# Fitting a helical minibinder to a putative acetyltransferase

How do you cover greasy strand residues while also accommodating the charged and hydrogen-bonding groups beside them? That is the problem at this site on a putative acetyltransferase from Gammaproteobacteria.

Target sequence: MYLLTNDEMAFGFIVGVGNTANRNKHCMSLVIGLLQAVTGQGFGKELVNKLEGWAISHGYSRLELTVMQHNERAKRLYESCGFEVEGLKRHSLVVDGEYVNELYMSKLLTA

Starting binder, 91 residues: SLTLEEILNSDNSDNLSIKELYKIIKKFEKLLVKEIKKAKSIEEIIKILERFIKGLKKYRKKLAKNPKIYSILKENIAELEHIRRKLAEFQ

The predicted pose of the binder on its target:
Amino acid sequence: MYLLTNDEMAFGFIVGVGNTANRNKHCMSLVIGLLQAVTGQGFGKELVNKLEGWAISHGYSRLELTVMQHNERAKRLYESCGFEVEGLKRHSLVVDGEYVNELYMSKLLTA
Amino acid sequence: SLTLEEILNSDNSDNLSIKELYKIIKKFEKLLVKEIKKAKSIEEIIKILERFIKGLKKYRKKLAKNPKIYSILKENIAELEHIRRKLAEFQ
Repeated sequence: MYLLTNDEMAFGFIVGVGNTANRNKHCMSLVIGLLQAVTGQGFGKELVNKLEGWAISHGYSRLELTVMQHNERAKRLYESCGFEVEGLKRHSLVVDGEYVNELYMSKLLTA
Repeated sequence: SLTLEEILNSDNSDNLSIKELYKIIKKFEKLLVKEIKKAKSIEEIIKILERFIKGLKKYRKKLAKNPKIYSILKENIAELEHIRRKLAEFQ
């Protein structure tokens, strides 16, 4: 586990989870907590850029995450950081009795 | 410093404005990040998230008569539950 936080503006953290198998040890899965009450997108991008630098220096070449489909602010942030949508995970969540889709997103890292 | 309960009890009336709600959410988020910063494992982060989600669900229930406030809290809870679920996949 690699934990990165930004608490100066009270809005975010990133958990990076690596893999140990030879086939996928180059991949890091991200869980990103960017909460909606925060203004300004610079801190979210700063956190992602910091994690990316750490991941490159530790031999990772692929970052991946999921985001709820309707979370346009987070989706735009990840796209601004170079992530691309790879797929739609249909009805993967139930939120307050209703189905919600997720997007698979990834970024390929080139050192 | 304020506790989670103190933050969520600071304003819970049916007269709560959207602007005041966002001030409360900001304090909630600040405390959440502060506690997560001290965590030493994914399991500890999950336990922190579970406590904060539970508190926010109780808060939403007290404010259920205002549909815009309910919707904002519903979305915030959904984001925290998404985070917790993704972390649980690695346990």

The binder approaches mainly through helices 2 and 4, with some contact from helix 3. Each design is made from, and compared with, the best sequence so far, which I call the parent sequence. All structures and binding effects here are model predictions, so experiments could show something different.

## 1. A78F + L87A

Carrying A78F + L87A, the binder is predicted to bind worse than the parent sequence. On helix 4, F78 keeps alanine's contact with target V95 and also reaches M68, D96 and V100. However, L87 rests against target V15 and V31, whereas A87 only grazes V31. The lost hydrophobic cover may outweigh what the ring adds, though the pair cannot be separated.

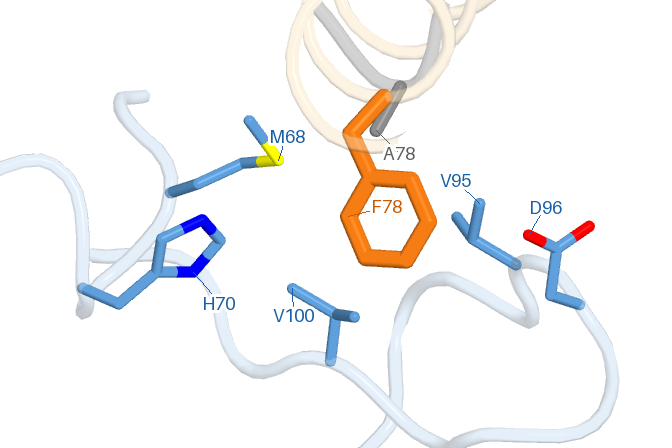
A78F near target M68, H70, V95, D96 and V100, with the old side chain gray, the new one orange and target residues blue. Here and below, any dashes link polar atoms that lie close in one sampled model; the text goes by what most predictions agree on, which may be fewer bonds.

## 2. I36W + K86T

Due to I36W + K86T, the modelled interaction is undermined. On helix 2, tryptophan keeps isoleucine's contact with target F13 but trades L3 for V15. On helix 4, threonine retains target V31 and no longer reaches T66. Removing a positive charge near target K89 should help in principle, but apparently does not make up for the altered packing.

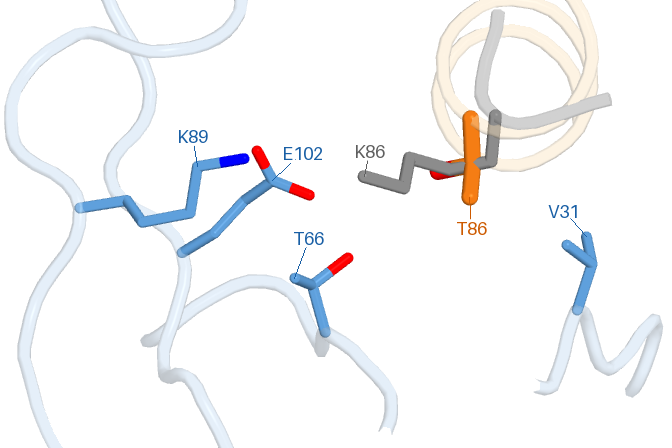
K86T beside target V31, T66, K89 and E102.

## 3. E79N + R85L

Predicted binding after E79N + R85L is better than that of the parent sequence, and both helix 4 edits carry forward. R85 forms a salt bridge with target E102 but also sits near the positive K89. Leucine keeps the contact with target L93 without that repulsion, and binder K86 takes over the bridge. N79 gives up glutamate's hydrogen bond to target N71 and only brushes M68 and N71. Relief of charge crowding is a plausible explanation, although neither edit is tested alone.

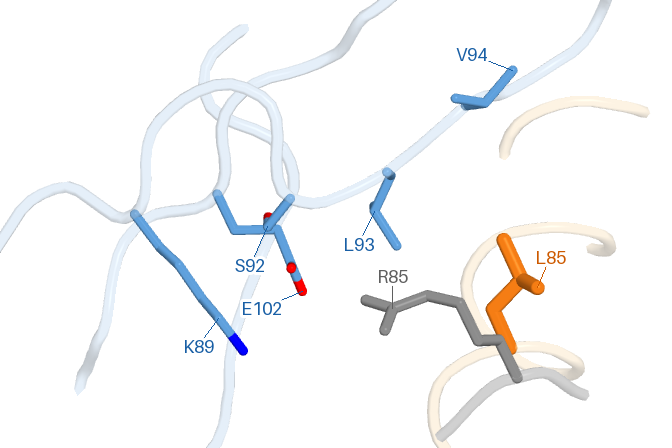
R85L among target K89, L93, V94 and E102.

## 4. K40M + L85V

For the variant K40M + L85V, the computed verdict is neutral for binding, so the parent sequence stays. Binder loop position 40 only skims target M1 with either side chain. Valine at 85 meets target L93 as leucine does, suggesting that a smaller aliphatic group suffices there.

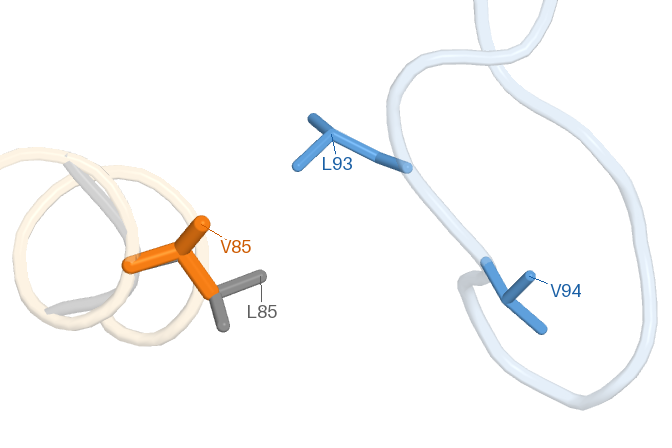
L85V next to target L93 and V94.

## 5. E75F + F90Q

When you put E75F + F90Q into helix 4, predicted affinity falls. F75 lies against target H70 and N71 but cannot make glutamate's hydrogen bond to H70. Q90 keeps target V17 and loses S29, replacing a broad aromatic face with a flexible amide. Either loss could account for the result.

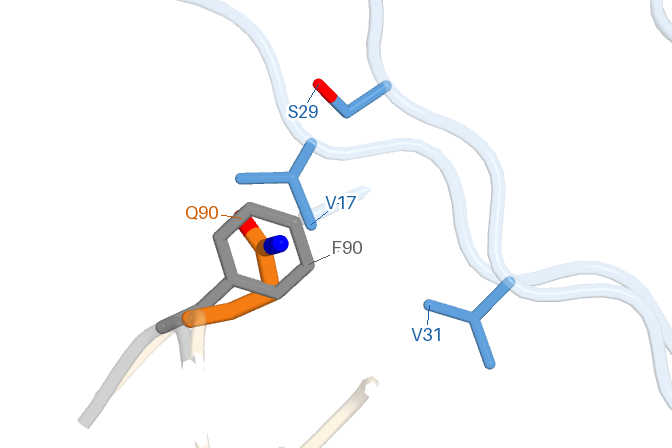
F90Q near target V17, S29 and V31.

## 6. E29K + I36E

Carrying E29K + I36E, the binder is greatly impaired in predicted binding, and its pose shifts. On helix 2, E29 contacts target L35 and Q36 and hydrogen-bonds to the Q36 backbone. Lysine instead finds the target's E8 backbone and F11. Binder E36 keeps target L3 and bonds to T5 but loses F13. Reversing one charge while putting another against a hydrophobic patch probably unsettles the helix's placement.

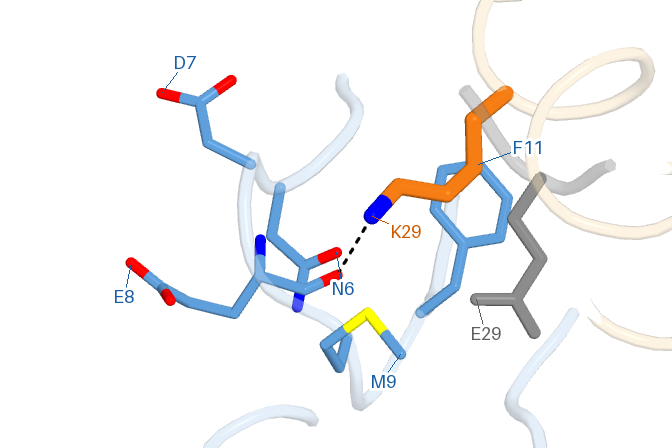
E29K near target D7, E8, M9 and F11, with the old binder overlaid on the new pose.

## 7. V33A + L80Q

With V33A + L80Q, the computed interaction is essentially undisturbed, and neither edit is kept. On helix 2, V33 touches target T5, D7, F11 and G12, while alanine just skims G12. Position 80 on helix 4 remains marginal to target L35. The contacts do not explain why shedding so much packing costs so little.

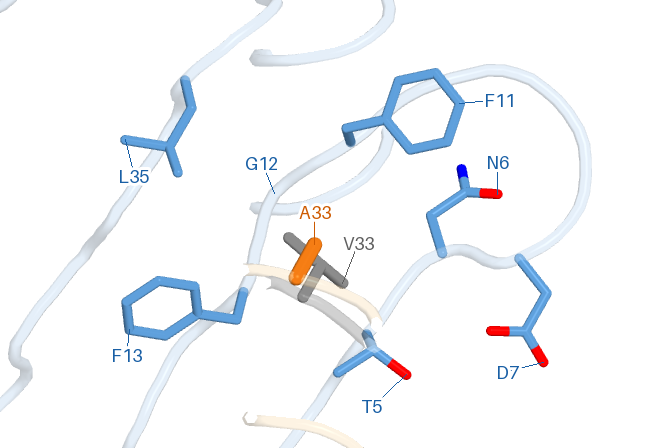
V33A beside target T5, D7, F11 and G12.

## 8. I36L + N76Q

Binding after I36L + N76Q is expected to be worse than that of the parent sequence. Leucine retains target F13 but loses L3, and binder K26 and V33 lose target F11. The longer Q76 on helix 4 makes fuller contact with target Q36. Since leucine is about as hydrophobic as isoleucine, branching at binder position 36 may matter too.

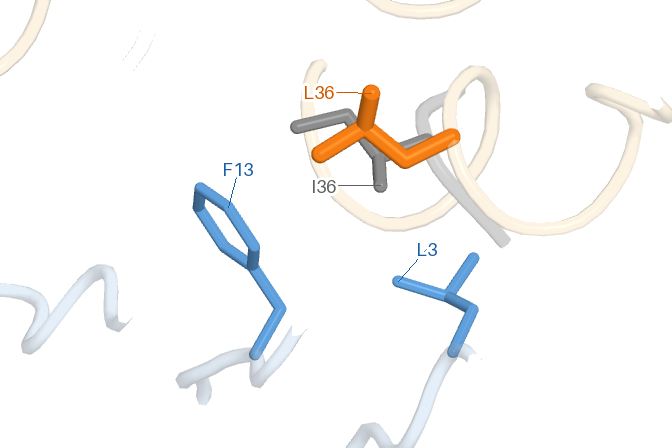
I36L with target L3 and F13.

## 9. L87Q + F90W

The pair L87Q + F90W is predicted to be strongly destabilizing for binding. Tryptophan extends phenylalanine's footprint from target V17 and S29 onto V15, L30 and V31. Meanwhile, Q87 hardly reaches the target valines, V15 and V31, that leucine covers. As in design 1, a larger ring elsewhere seems unable to compensate for losing that leucine.

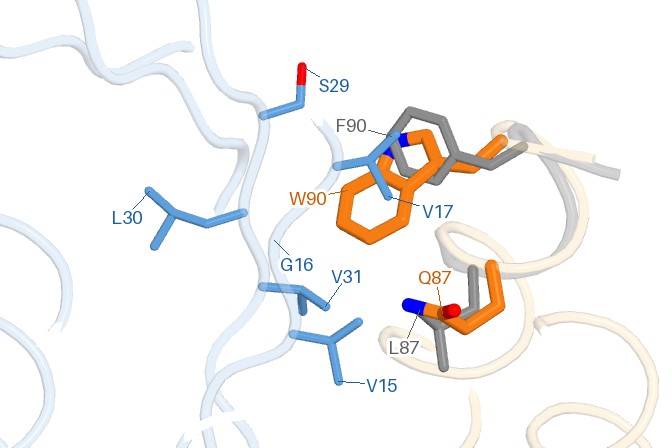
L87Q + F90W near target V15, V17, S29, L30 and V31.

## 10. Y22R + H82M

When you introduce Y22R + H82M, computed affinity drops. On helix 2, arginine loses tyrosine's contact with target Q36 and finds no lasting partner. On helix 4, H82 hydrogen-bonds to target T66 and E102 while nestling against V67, M68 and L93. Methionine retains only M68. This pocket seems to suit a ring with polar atoms, though Y22R may share the blame.

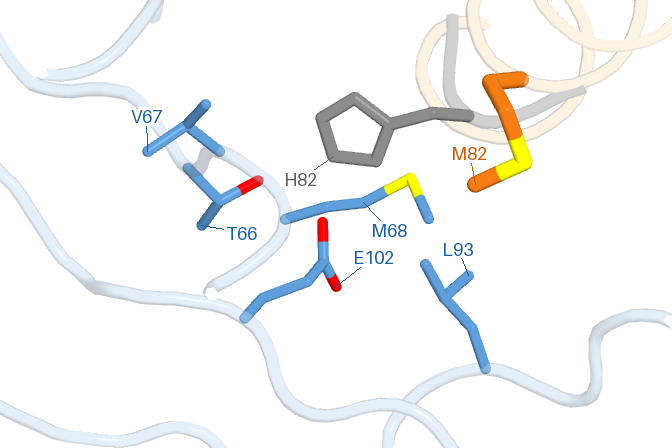
H82M among target T66, V67, M68, L93 and E102.

## 11. L32K + H82N

Carrying L32K + H82N, the binder is modelled as binding far worse than the parent sequence. Asparagine is polar, yet it reproduces neither of histidine's hydrogen bonds and touches only target M68, so polarity without the ring's reach appears insufficient. On helix 2, L32K also replaces a hydrophobic contact to target L35 with a charge that has no consistent target partner.

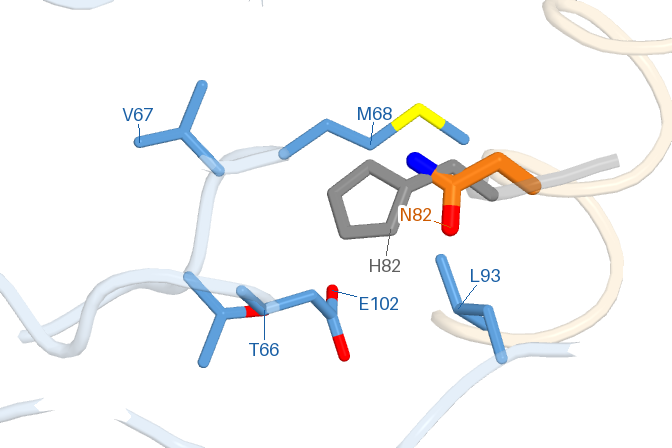
H82N with target T66, V67, M68, L93 and E102.

## 12. R60H + L87E

Due to R60H + L87E, the predicted interaction is severely undermined. The binder cannot be placed reliably, so its new contacts are unknown. In the parent sequence, R60 on helix 3 forms a salt bridge with target D96, and L87 covers target V15 and V31. A mostly neutral histidine would probably weaken the bridge, and burying a carboxylate against valines is usually costly.

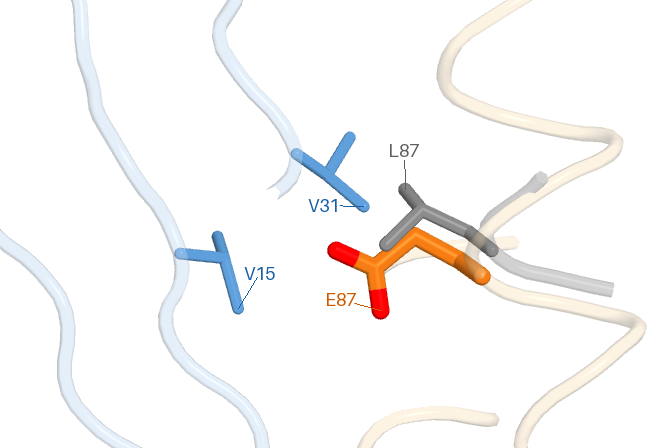
L87E with target V15 and V31.

## 13. I45A + E75R

Modelled binding after I45A + E75R is worse than that of the parent sequence. On helix 3, alanine falls short of target M1, which isoleucine reaches. Arginine at 75 loses the hydrogen bond to target H70 without a stable replacement. That bond also disappears in design 5, hinting that it is useful, although each case includes a second edit.

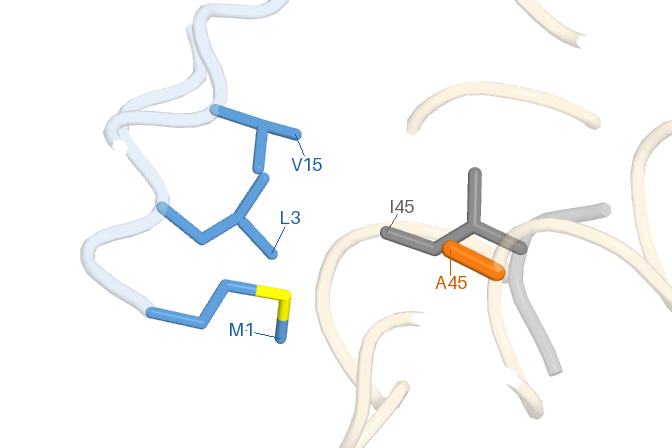
I45A near target M1, L3 and V15.

## 14. K37Q + K40R

For K37Q + K40R, the prediction is neutral for binding, and the parent sequence stands. On helix 2, Q37 stays against target T5 and exchanges lysine's salt bridge to D7 for a hydrogen bond to T5, perhaps an even trade. R40, like lysine and methionine before it, makes only glancing contact with target M1.

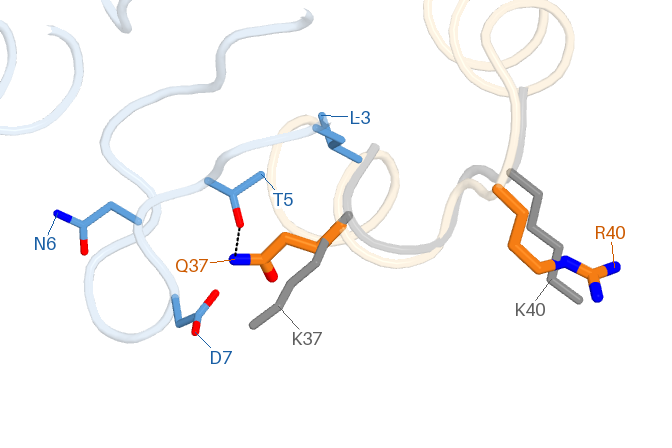
K37Q + K40R beside target L3, T5, N6 and D7.

## 15. V33L + N79E

When you put V33L + N79E into the binder, predicted affinity holds, and neither edit is adopted. Leucine keeps only target T5 from valine's contacts, while E79 restores the original hydrogen bond to target N71. Unless the effects cancel, both positions are tolerant, which tentatively points to R85L as the useful edit in design 3.

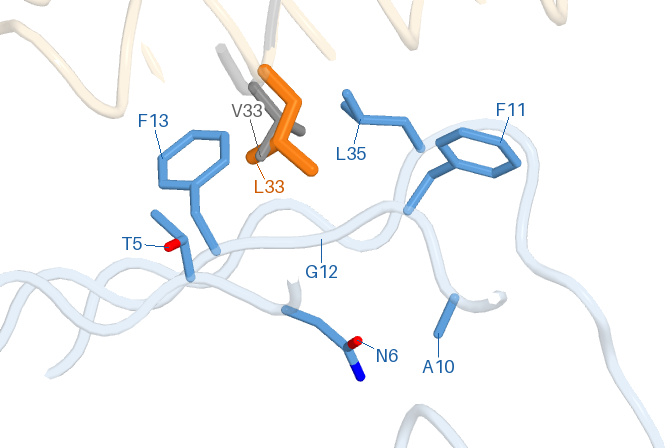
V33L near target T5, F11, G12 and F13.

## 16. K57R + I77V

Carrying K57R + I77V, the binder is improved in predicted binding and becomes the parent sequence. Neither old residue consistently touches the target. Now R57 on helix 3 forms a salt bridge with target D96, and V77 on helix 4 grazes the same loop residue. Arginine's broad guanidinium suits a carboxylate, and the smaller valine may make room, but their contributions are not separated.

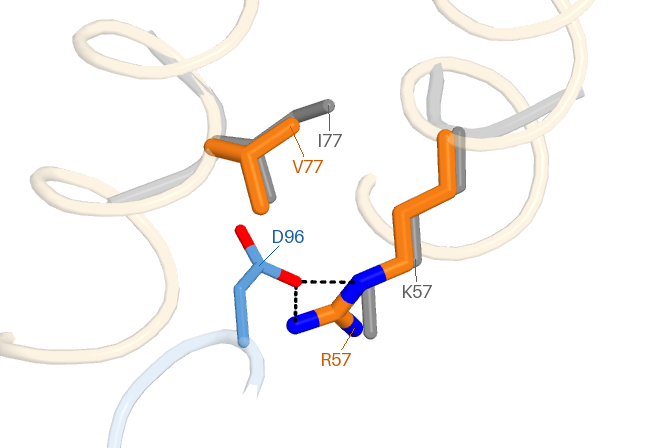
K57R + I77V around target D96.

## 17. H82Y + I83T

Due to H82Y + I83T, the modelled interaction is reinforced, and both edits carry forward. Tyrosine preserves histidine's packing and its hydrogen bonds to target T66 and E102. It adds packing against target T66 and V95, plus a bond to the V67 backbone. Next door, T83 keeps target F13 but gives up V31, I32 and G33. The larger polar ring is the likelier source of the gain, consistent with designs 10 and 11, though it is not tested alone.

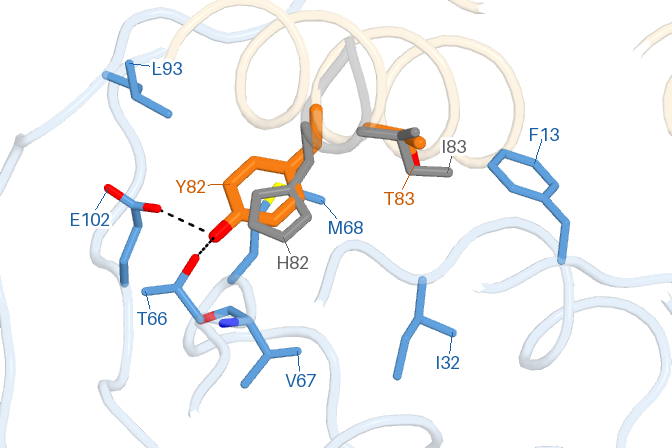
H82Y + I83T among target F13, T66, V67, M68, L93 and E102.

## 18. I36N + I42V

For I36N + I42V, the computed verdict is destabilizing for binding. Asparagine loses target L3 and scarcely meets F13. On helix 3, the shorter V42 keeps target M1 but loses V15. Both edits withdraw hydrophobic surface from the target's strands, which probably explains the decline.

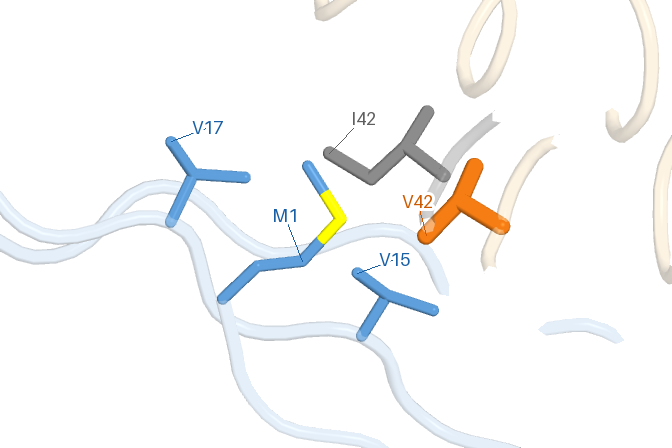
I42V beside target M1, V15 and V17.

## What this target wants from a binder

The best sequence is design 17, which carries K57R + I77V + E79N + H82Y + I83T + R85L. It is predicted to bind far better than the start, with a confidently modelled interface.

Final binder: SLTLEEILNSDNSDNLSIKELYKIIKKFEKLLVKEIKKAKSIEEIIKILERFIKGLRKYRKKLAKNPKIYSILKENVANLEYTRLKLAEFQ

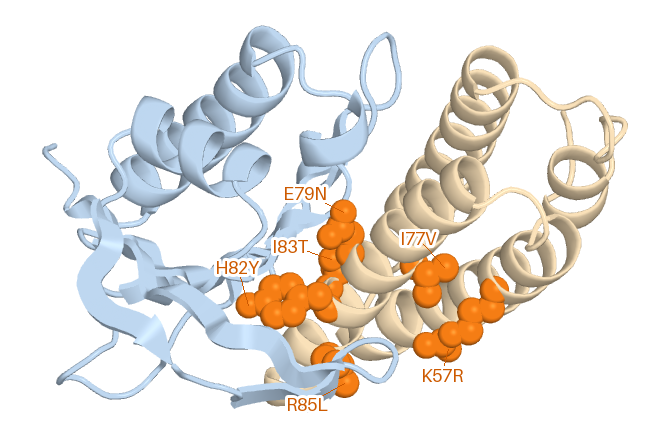
The final complex, with the target pale blue, the binder pale orange and side chains that differ from the start as orange spheres.

Because the edits come in pairs, preferences at single positions are inferences. The predictions favor well-fitted hydrophobic side chains over the target's strands: binder I36 on target L3 and F13, and binder L87 on target V15 and V31. Every design replacing either fares worse. Binder I42, I45 and F90 appear to support this patch.

At binder position 82, they favor a hydrogen-bonding ring, with tyrosine engaging target T66, V67 and E102. They also favor arginines at binder 57 and 60 facing target D96, lysine at 86 paired with target E102, and an uncharged residue at 85 near target K89. Binder E29 and E75 look worth keeping, while positions 33, 37, 40, 79 and 80 tolerate the replacements tried.

The predictions argue against polar or charged groups at binder 36 and 87, against losing the ring at 82, and against relying on a bulky aromatic elsewhere to pay for a lost hydrophobic anchor.